A tryptophan on a β-strand is the landmark of this site on the target, a bacterial protein containing a lysozyme inhibitor LprI N-terminal domain. The 65-residue minibinder studied here pairs one of its own strands with that strand and another with the neighbouring one, reaching the helices beyond.

Target sequence: MSMLASVLFVLAQAAAPAGVDTSKVDPKVAAQVPVITEKLRQWRGTWAAVDGKLACRTVKTSGDEEVDKIGCFATLTCVKPAYPELKAIADGKGTEDDKKLRMRAKLDSLQTCMTRHRGQGIAELALKRGKGA

Starting binder: QYKIEEFPRGTLLLDVDDDSEATKLLKEWLEGKITEDQAEEATKKLAKKTKKKGLKFITFNIFFN

The predicted pose of the binder on its target:
């Protein structure tokens, strides 16, 4: 990850954290980060899996297809490695309510992964739009 | 290693196998042609047809704060 991409990644995860040096970031690129971040907060999706195949569908669009893709890509990137554990819960013993709770807990444990990939997607899109604008 | 197929509104499908019944089922769900309940029922029929015990349609809503 380049120094430029690293700075954008930090900005995408938090509003202008203290101590982050932005002196080498193109202002047009940096300005895209809060715009893309706010759109992504409006996004809602649903993911599904069958036989190791995964899909993610946008339920509520951000109004921006590239931002919606960040939402689904972060989701599937994090869920795919966890799918065997989720399937083991689904196939195992217990009531359906208990299984749903345990799968939810596993999904909650992926929050750090999803935050990281969300931030990476925001940084990458900000670079694209700031450079190509 | 993922193979990704992209759909409108940022919708994605991973590990595409165009010959797979599972892939076809997920595409129908993605495109809104079947509901979650219909996809779940179709997965049960697929499990019987292919004799794959434990084949399940797993789904969850997701959003970021």
């Amino acid at each position: 990850m380049s120094m430029l991409a690293s700075v954008l990644f930090v900005l995408a995860q938090a509003a202008a954290p203290a101590g982050v040096d932005t002196s080498k970031v193109d202002p047009k690129v940096a300005a895209q980060v809060p715009v893309i971040t706010e759109k992504l907060r409006q996004w809602r999706g649903t993911w599904a899996a069958v036989d190791g195949k995964l899909a993610c569908r946008t339920v509520k669009t951000s109004g921006d297809e590239e931002v919606d893709k960040i939402g689904c890509f972060a989701t599937l990137t994090c869920v795919k490695p966890a799918y065997p554990e989720l399937k083991a819960i689904a196939d195992g013993k217990g009531t359906e309510d208990d299984k749903k709770l345990r799968m939810r807990a596993k999904l909650d444990s992926l929050q750090t992964c999803m935050t990281r990939h969300r931030g990476q997607g925001i940084a990458e899109l900000a670079l694209k739009r700031g450079k190509g604008a | 290693q993922y193979k990704i197929e992209e759909f409108p509104r940022g919708t994605l499908l991973l590990d595409v196998d165009d010959d797979s019944e599972a892939t076809k089922l997920l595409k129908e769900w993605l495109e809104g042609k079947i509901t979650e309940d219909q996809a779940e029922e179709a997965t049960k029929k697929l499990a019987k047809k292919t004799k794959k015990k434990g084949l399940k349609f797993i789904t969850f809503n997701i959003f970021f704060n």

Every effect described comes from scoring a modelled interface, so structures and outcomes alike are computed, not measured. Each variant is built on the incumbent, the best design so far, and compared with it. Substitutions are always in the binder.

## Variant 1: I62->Y

Binder I62, in strand 3, lies against target W43, G45, T75 and M114 and shares a backbone hydrogen bond with G45. With tyrosine here, predicted affinity decreases. Y62 meets target L107, D108 and M114 instead, and the backbone bond is gone. The ring is probably too large for the isoleucine's niche and disturbs the strand pairing.

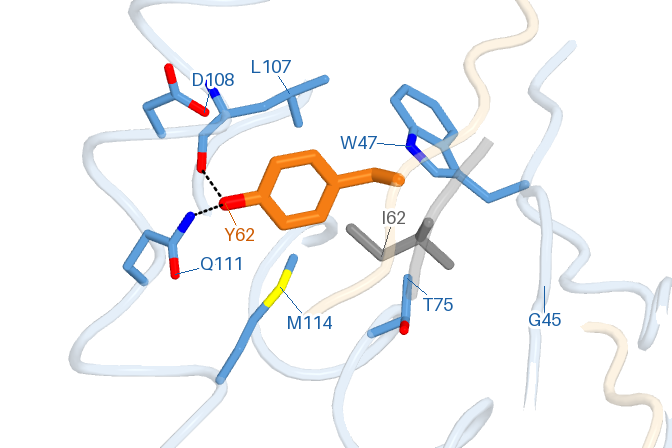
I62->Y near target G45, T75, L107 and M114, with the old side chain gray, the new one orange and target residues blue. The close-ups each come from a single predicted structure, whose polar contacts are dashed; the text goes by what most predictions agree on, which may be fewer bonds.

## Variant 2: R9->E and L14->V

Binder R9, in a loop, makes a backbone hydrogen bond to target T58, while L14 in strand 2 pairs with target L54 and touches L76. The score is essentially unchanged. Both backbone bonds survive, E9 rests on target T58, and V14 touches L76 and K80. Main-chain bonds can often accommodate different side chains, which may explain the tolerance.

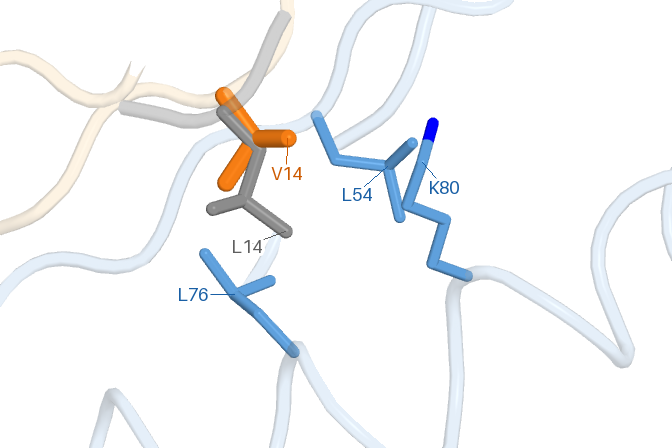
L14->V beside target L54, L76 and K80.

## Variant 3: I58->M and I62->N

Both positions are in strand 3. Binder I58 leans on target W47 and pairs with A49, and I62 fills the niche by target W43. The variant is inferior by the score. The backbone bonds hold, but M58 trades W47 for target L86, K87 and A90, and N62 touches only G45. Lost hydrophobic packing is a plausible cause, though either substitution could be responsible.

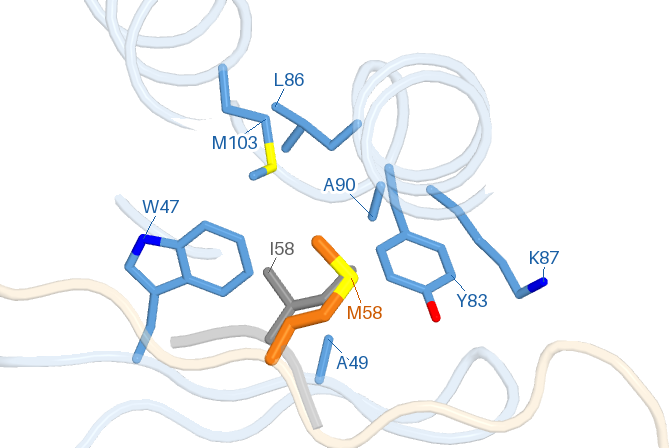
I58->M among target W47, A49, L86, K87 and A90.

## Variant 4: R9->N and I62->Y

Asparagine replaces the binder arginine whose backbone bonds to target T58, and tyrosine again replaces the isoleucine by target W43 and G45. By the model, this design is less likely to bind. N9 keeps its bond, whereas Y62 loses all the isoleucine's contacts and touches only target L107. Since I62->Y is unfavorable alone, it is the likelier cause.

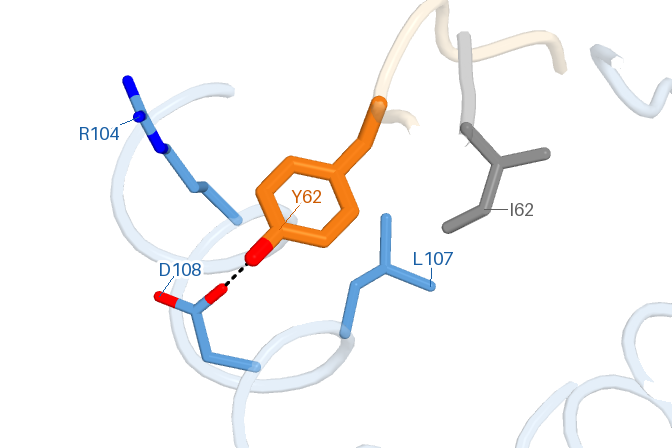
I62->Y near target R104, L107 and D108, with the old binder laid onto the new pose.

## Variant 5: E6->R and T59->F

Binder E6, in strand 1, forms a salt bridge with target K69. T59, in strand 3, touches target A48 and hydrogen-bonds to K100 and the backbone of W47. Predicted affinity holds level. R6 finds no lasting partner, and F59 keeps only the A48 contact. These polar interactions appear dispensable, although opposing effects of the two substitutions could cancel.

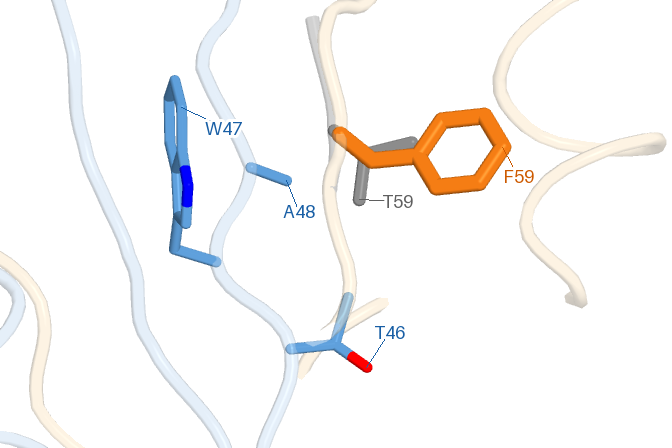
T59->F over target T46, W47 and A48.

## Variant 6: I58->Y and F64->Y

Binder I58 rests on target W47, and F64, in the loop after strand 3, nestles among target L40, W43, G71, M114 and R118. This pair is inferior by the score. Y58 leaves W47 for target A49, K87 and A90 and hydrogen-bonds to D91. Y64 keeps L40 and R118 and gains R41, but loses the rest. Its hydroxyl may suit this largely nonpolar pocket poorly, though neither substitution is tested alone.

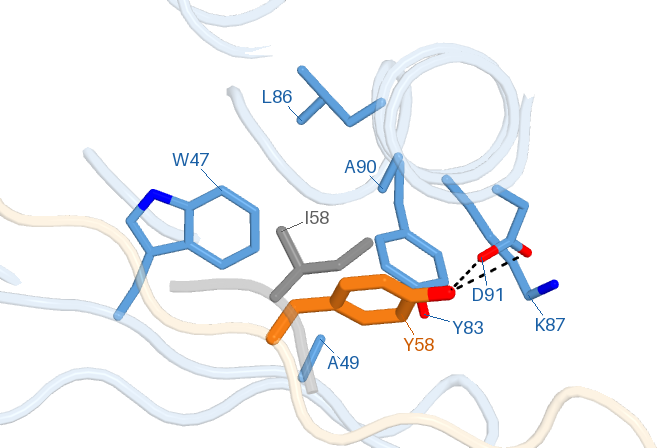
I58->Y near target W47, A49, K87, A90 and D91.

## Variant 7: W29->E and F64->I

Binder W29, on helix 1, spreads across target T46, W47, A48, A55 and R57, with a backbone hydrogen bond to R57. F64 occupies the pocket by target L40 and W43. Predicted affinity decreases sharply, and the model cannot place the binder reliably. Removing two broad aromatic surfaces probably costs too much packing, but their shares cannot be separated here.

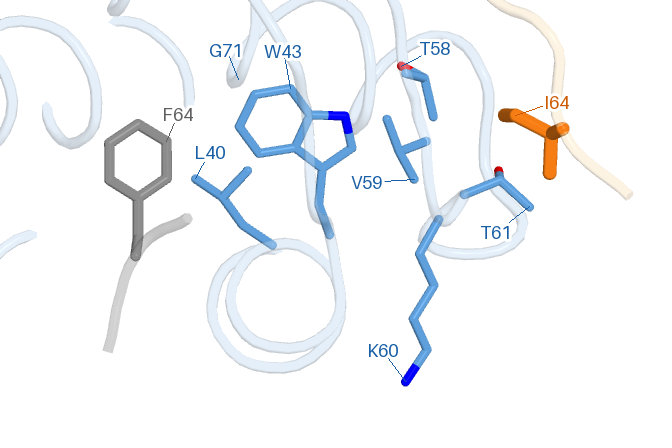
F64->I near target L40, W43 and G71, with the variant laid onto the earlier design's pose.

## Variant 8: T43->V

Binder T43, on helix 2, only grazes target V50. Valine scores about the same. It does settle against V50, as suits a nonpolar residue of threonine's shape, but this peripheral contact seems too small to matter.

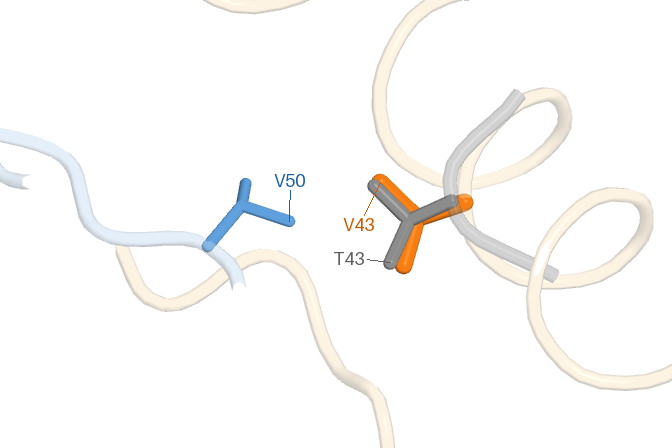
T43->V next to target V50.

## Variant 9: L14->W

Binder L14 pairs with target L54 and touches L76. With tryptophan, the design is neither more nor less likely to bind, by the model. W14 keeps the backbone bond and covers target L54, F73, L76, T77 and K80. Meanwhile binder L26 loses target L54 and binder W29 loses target A55, which may offset the gain. A larger footprint at one position need not improve the whole interface.

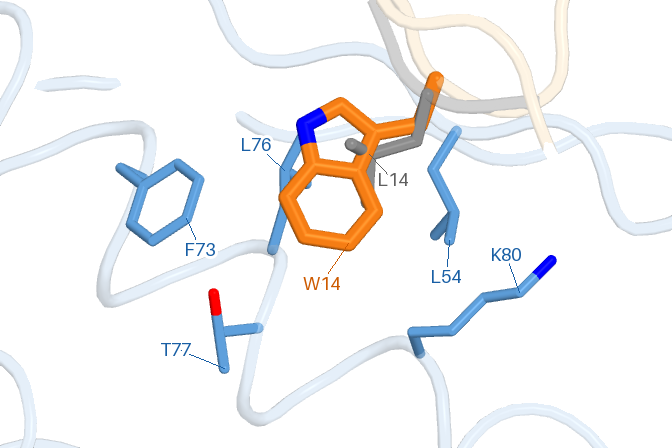
L14->W against target L54, F73, L76, T77 and K80.

## Variant 10: L26->D and K56->G

Binder L26, on helix 1, sits against target A48, V50, K53 and L54. Binder K56, in a loop, hydrogen-bonds to the backbone of target A90 and lies near the like-charged K99. The variant is far inferior by the score, with no trustworthy bound arrangement. Aspartate would put a charge on a mostly nonpolar patch and glycine could loosen the loop, so either may contribute.

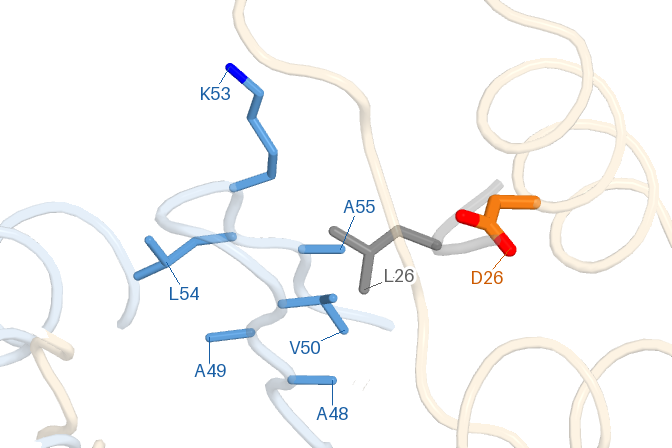
L26->D by target A48, V50, K53 and L54, with the variant laid onto the earlier design's pose.

## Variant 11: E6->W

This substitution removes the binder glutamate that pairs with target K69. There is no appreciable change in predicted affinity. W6 lies along K69 and reaches target F73. Packing may stand in for the salt bridge, but given the similar result with arginine in variant 5, the position may simply contribute little.

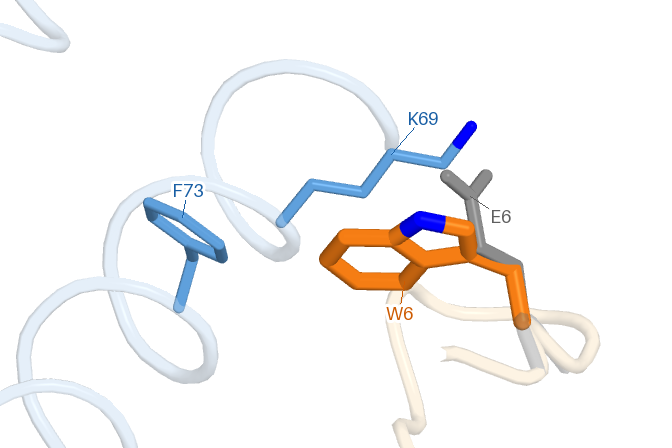
E6->W beside target K69 and F73.

## Variant 12: W29->T

The binder tryptophan spanning target T46, W47, A48, A55 and R57 is now replaced on its own. By the model, the design is much less likely to bind, and its placement becomes uncertain. Threonine, like the glutamate of variant 7, is probably too small and polar to cover both target strands. Losing W29 is enough by itself to undo the predicted interface.

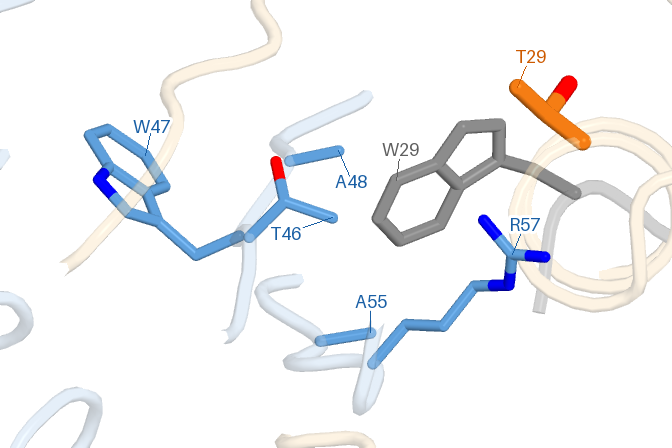
W29->T facing target T46, W47, A48, A55 and R57.

## Variant 13: F57->M and N61->S

Binder F57, just before strand 3, touches target A48, and N61, within that strand, hydrogen-bonds to target T46. The result is on a par with the incumbent by the score. M57 shifts to target V50, while S61 loses the hydrogen bond and only skims the surface. Neither the ring nor the bond appears essential in this combination.

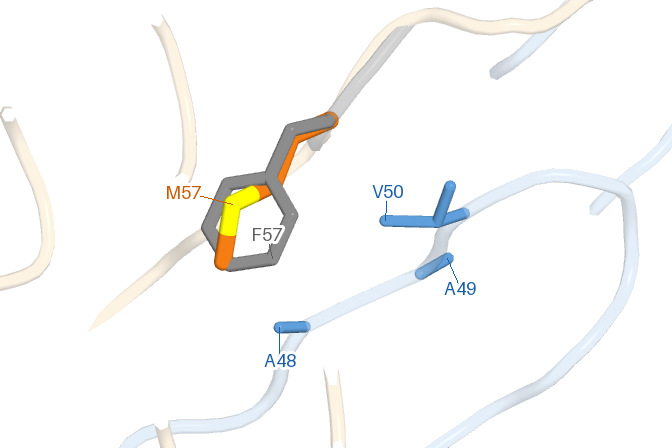
F57->M near target A48, A49 and V50.

## Variant 14: N65->L

The binder's C-terminal N65 has only glancing contact with target R41 and R118. Leucine leaves predicted affinity about where it was. L65 merely brushes target Q111 and R118, so the added hydrophobic surface seems to find nowhere to bury itself.

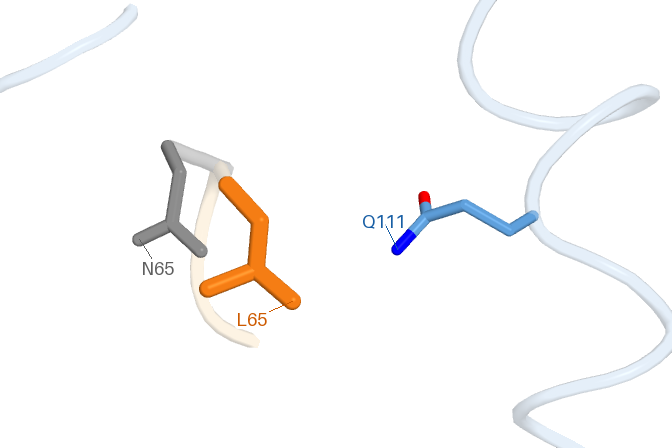
N65->L near target Q111.

## Variant 15: F57->V and F60->Y

Binder F57 touches target A48. F60, in the middle of strand 3, pairs with the backbone of target W47 and sets its ring among W47, K100, M103, R104 and L107. A large decrease in predicted affinity follows. V57 hardly reaches the target. Y60 keeps the pairing but loses K100 and R104, and binder N61 loses its bond to target T46. The hydroxyl may fit this pocket badly, but the smaller residue at 57 could share the blame.

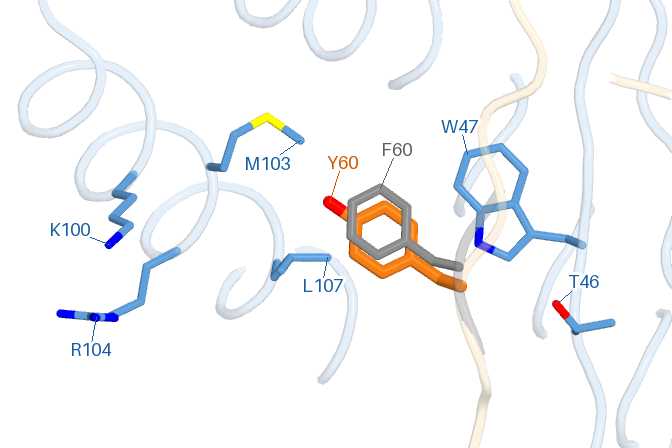
F60->Y among target T46, W47, K100, M103, R104 and L107.

## Variant 16: T59->Y

Binder T59 touches target A48 and hydrogen-bonds to K100 and the backbone of W47. Tyrosine is superior by the score, and this variant becomes the incumbent. Y59 gives up those bonds but lies across target T46 and A48, and binder E36 gains a salt bridge with target R57. Broader coverage of the strand may help. Phenylalanine reached only A48 and brought no gain alongside E6->R, so an aromatic ring alone may not suffice.

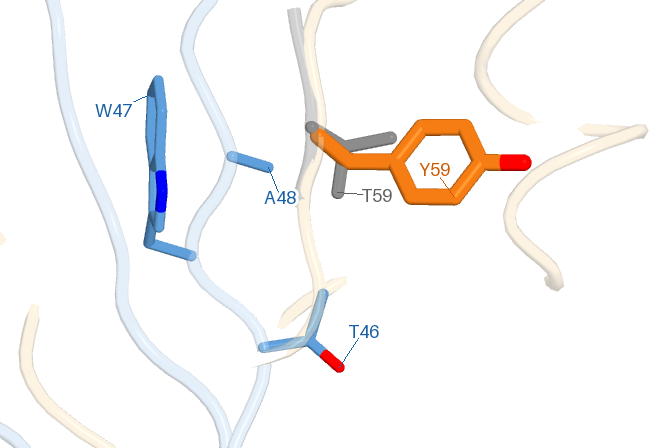
T59->Y over target T46, W47 and A48.

## Variant 17: T11->S and F63->Y

In the incumbent, which now carries Y59, binder T11 in strand 2 pairs with target C56 and touches L76. Binder F63, in the terminal loop, rests on target R44. Predicted affinity increases, and both substitutions are carried forward. S11 hydrogen-bonds to the backbone of target T58, Y63 stays on R44, and binder L12 gains contact with target K69. The smaller serine may let strand 2 settle better, but the gain cannot be assigned to either substitution.

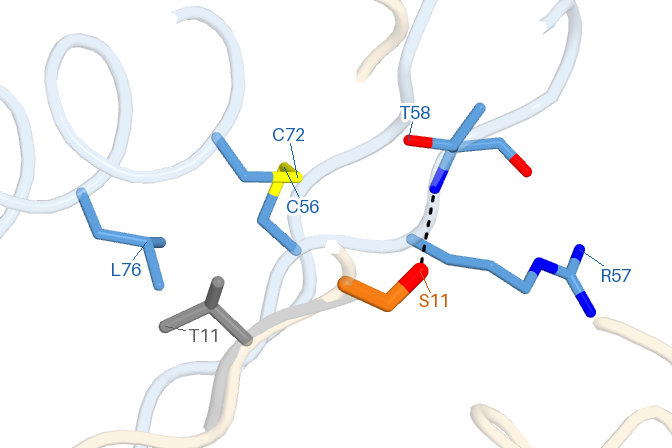
T11->S near target C56, R57, T58, C72 and L76.

## Variant 18: E6->K and L12->F

Binder E6 forms its salt bridge with target K69, while L12 in strand 2 pairs with target C56 and touches K69, C72 and F73. The model finds this variant about as likely to bind as the incumbent, which stays. K6 puts a like charge near K69. F12 keeps the backbone bond and exchanges K69 for target L76. Both positions seem accommodating, unless a gain at one hides a loss at the other.

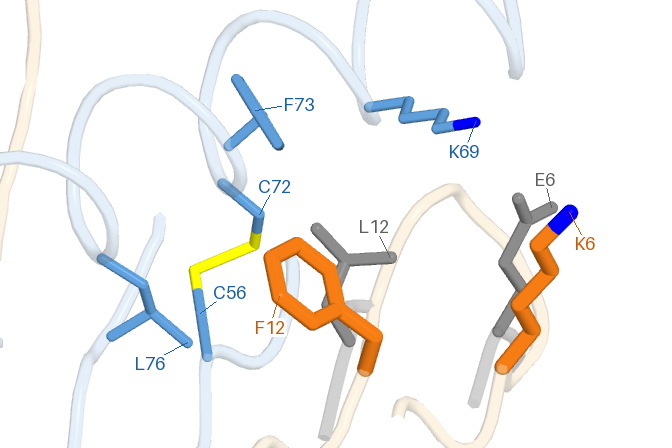
L12->F and E6->K near target C56, K69, C72, F73 and L76.

## What the predictions favor

The best design is variant 17, carrying T11->S, T59->Y and F63->Y. It is far superior to the starting binder by the score, and its interface is modelled with confidence.

Final binder: QYKIEEFPRGSLLLDVDDDSEATKLLKEWLEGKITEDQAEEATKKLAKKTKKKGLKFIYFNIYFN

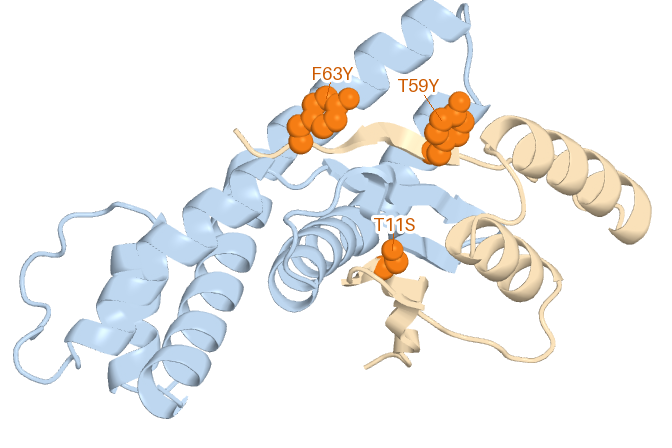
The final complex, with the target pale blue, the binder pale orange and side chains that differ from the start as orange spheres.

The predictions favor a binder that pairs along both target strands: binder 58, 60 and 62 with target A49, W47 and G45, and binder 12 and 14 with target C56 and L54. Over those strands, binder 29 needs the breadth of tryptophan, and tyrosine is favored at 59. Isoleucine suits 62, where tyrosine is displaced. Evidence from paired substitutions also argues, less firmly, for keeping leucine at 26, isoleucine at 58 and phenylalanine at 60 and 64. S11 and Y63 are favored as a pair.

Binder positions 6, 9, 12, 14, 43, 61 and 65 accept the alternatives tried without a predicted gain. The changes to avoid are shrinking W29, enlarging I62 and, more tentatively, introducing charge or polarity where the binder's nonpolar side chains fill the target's pockets.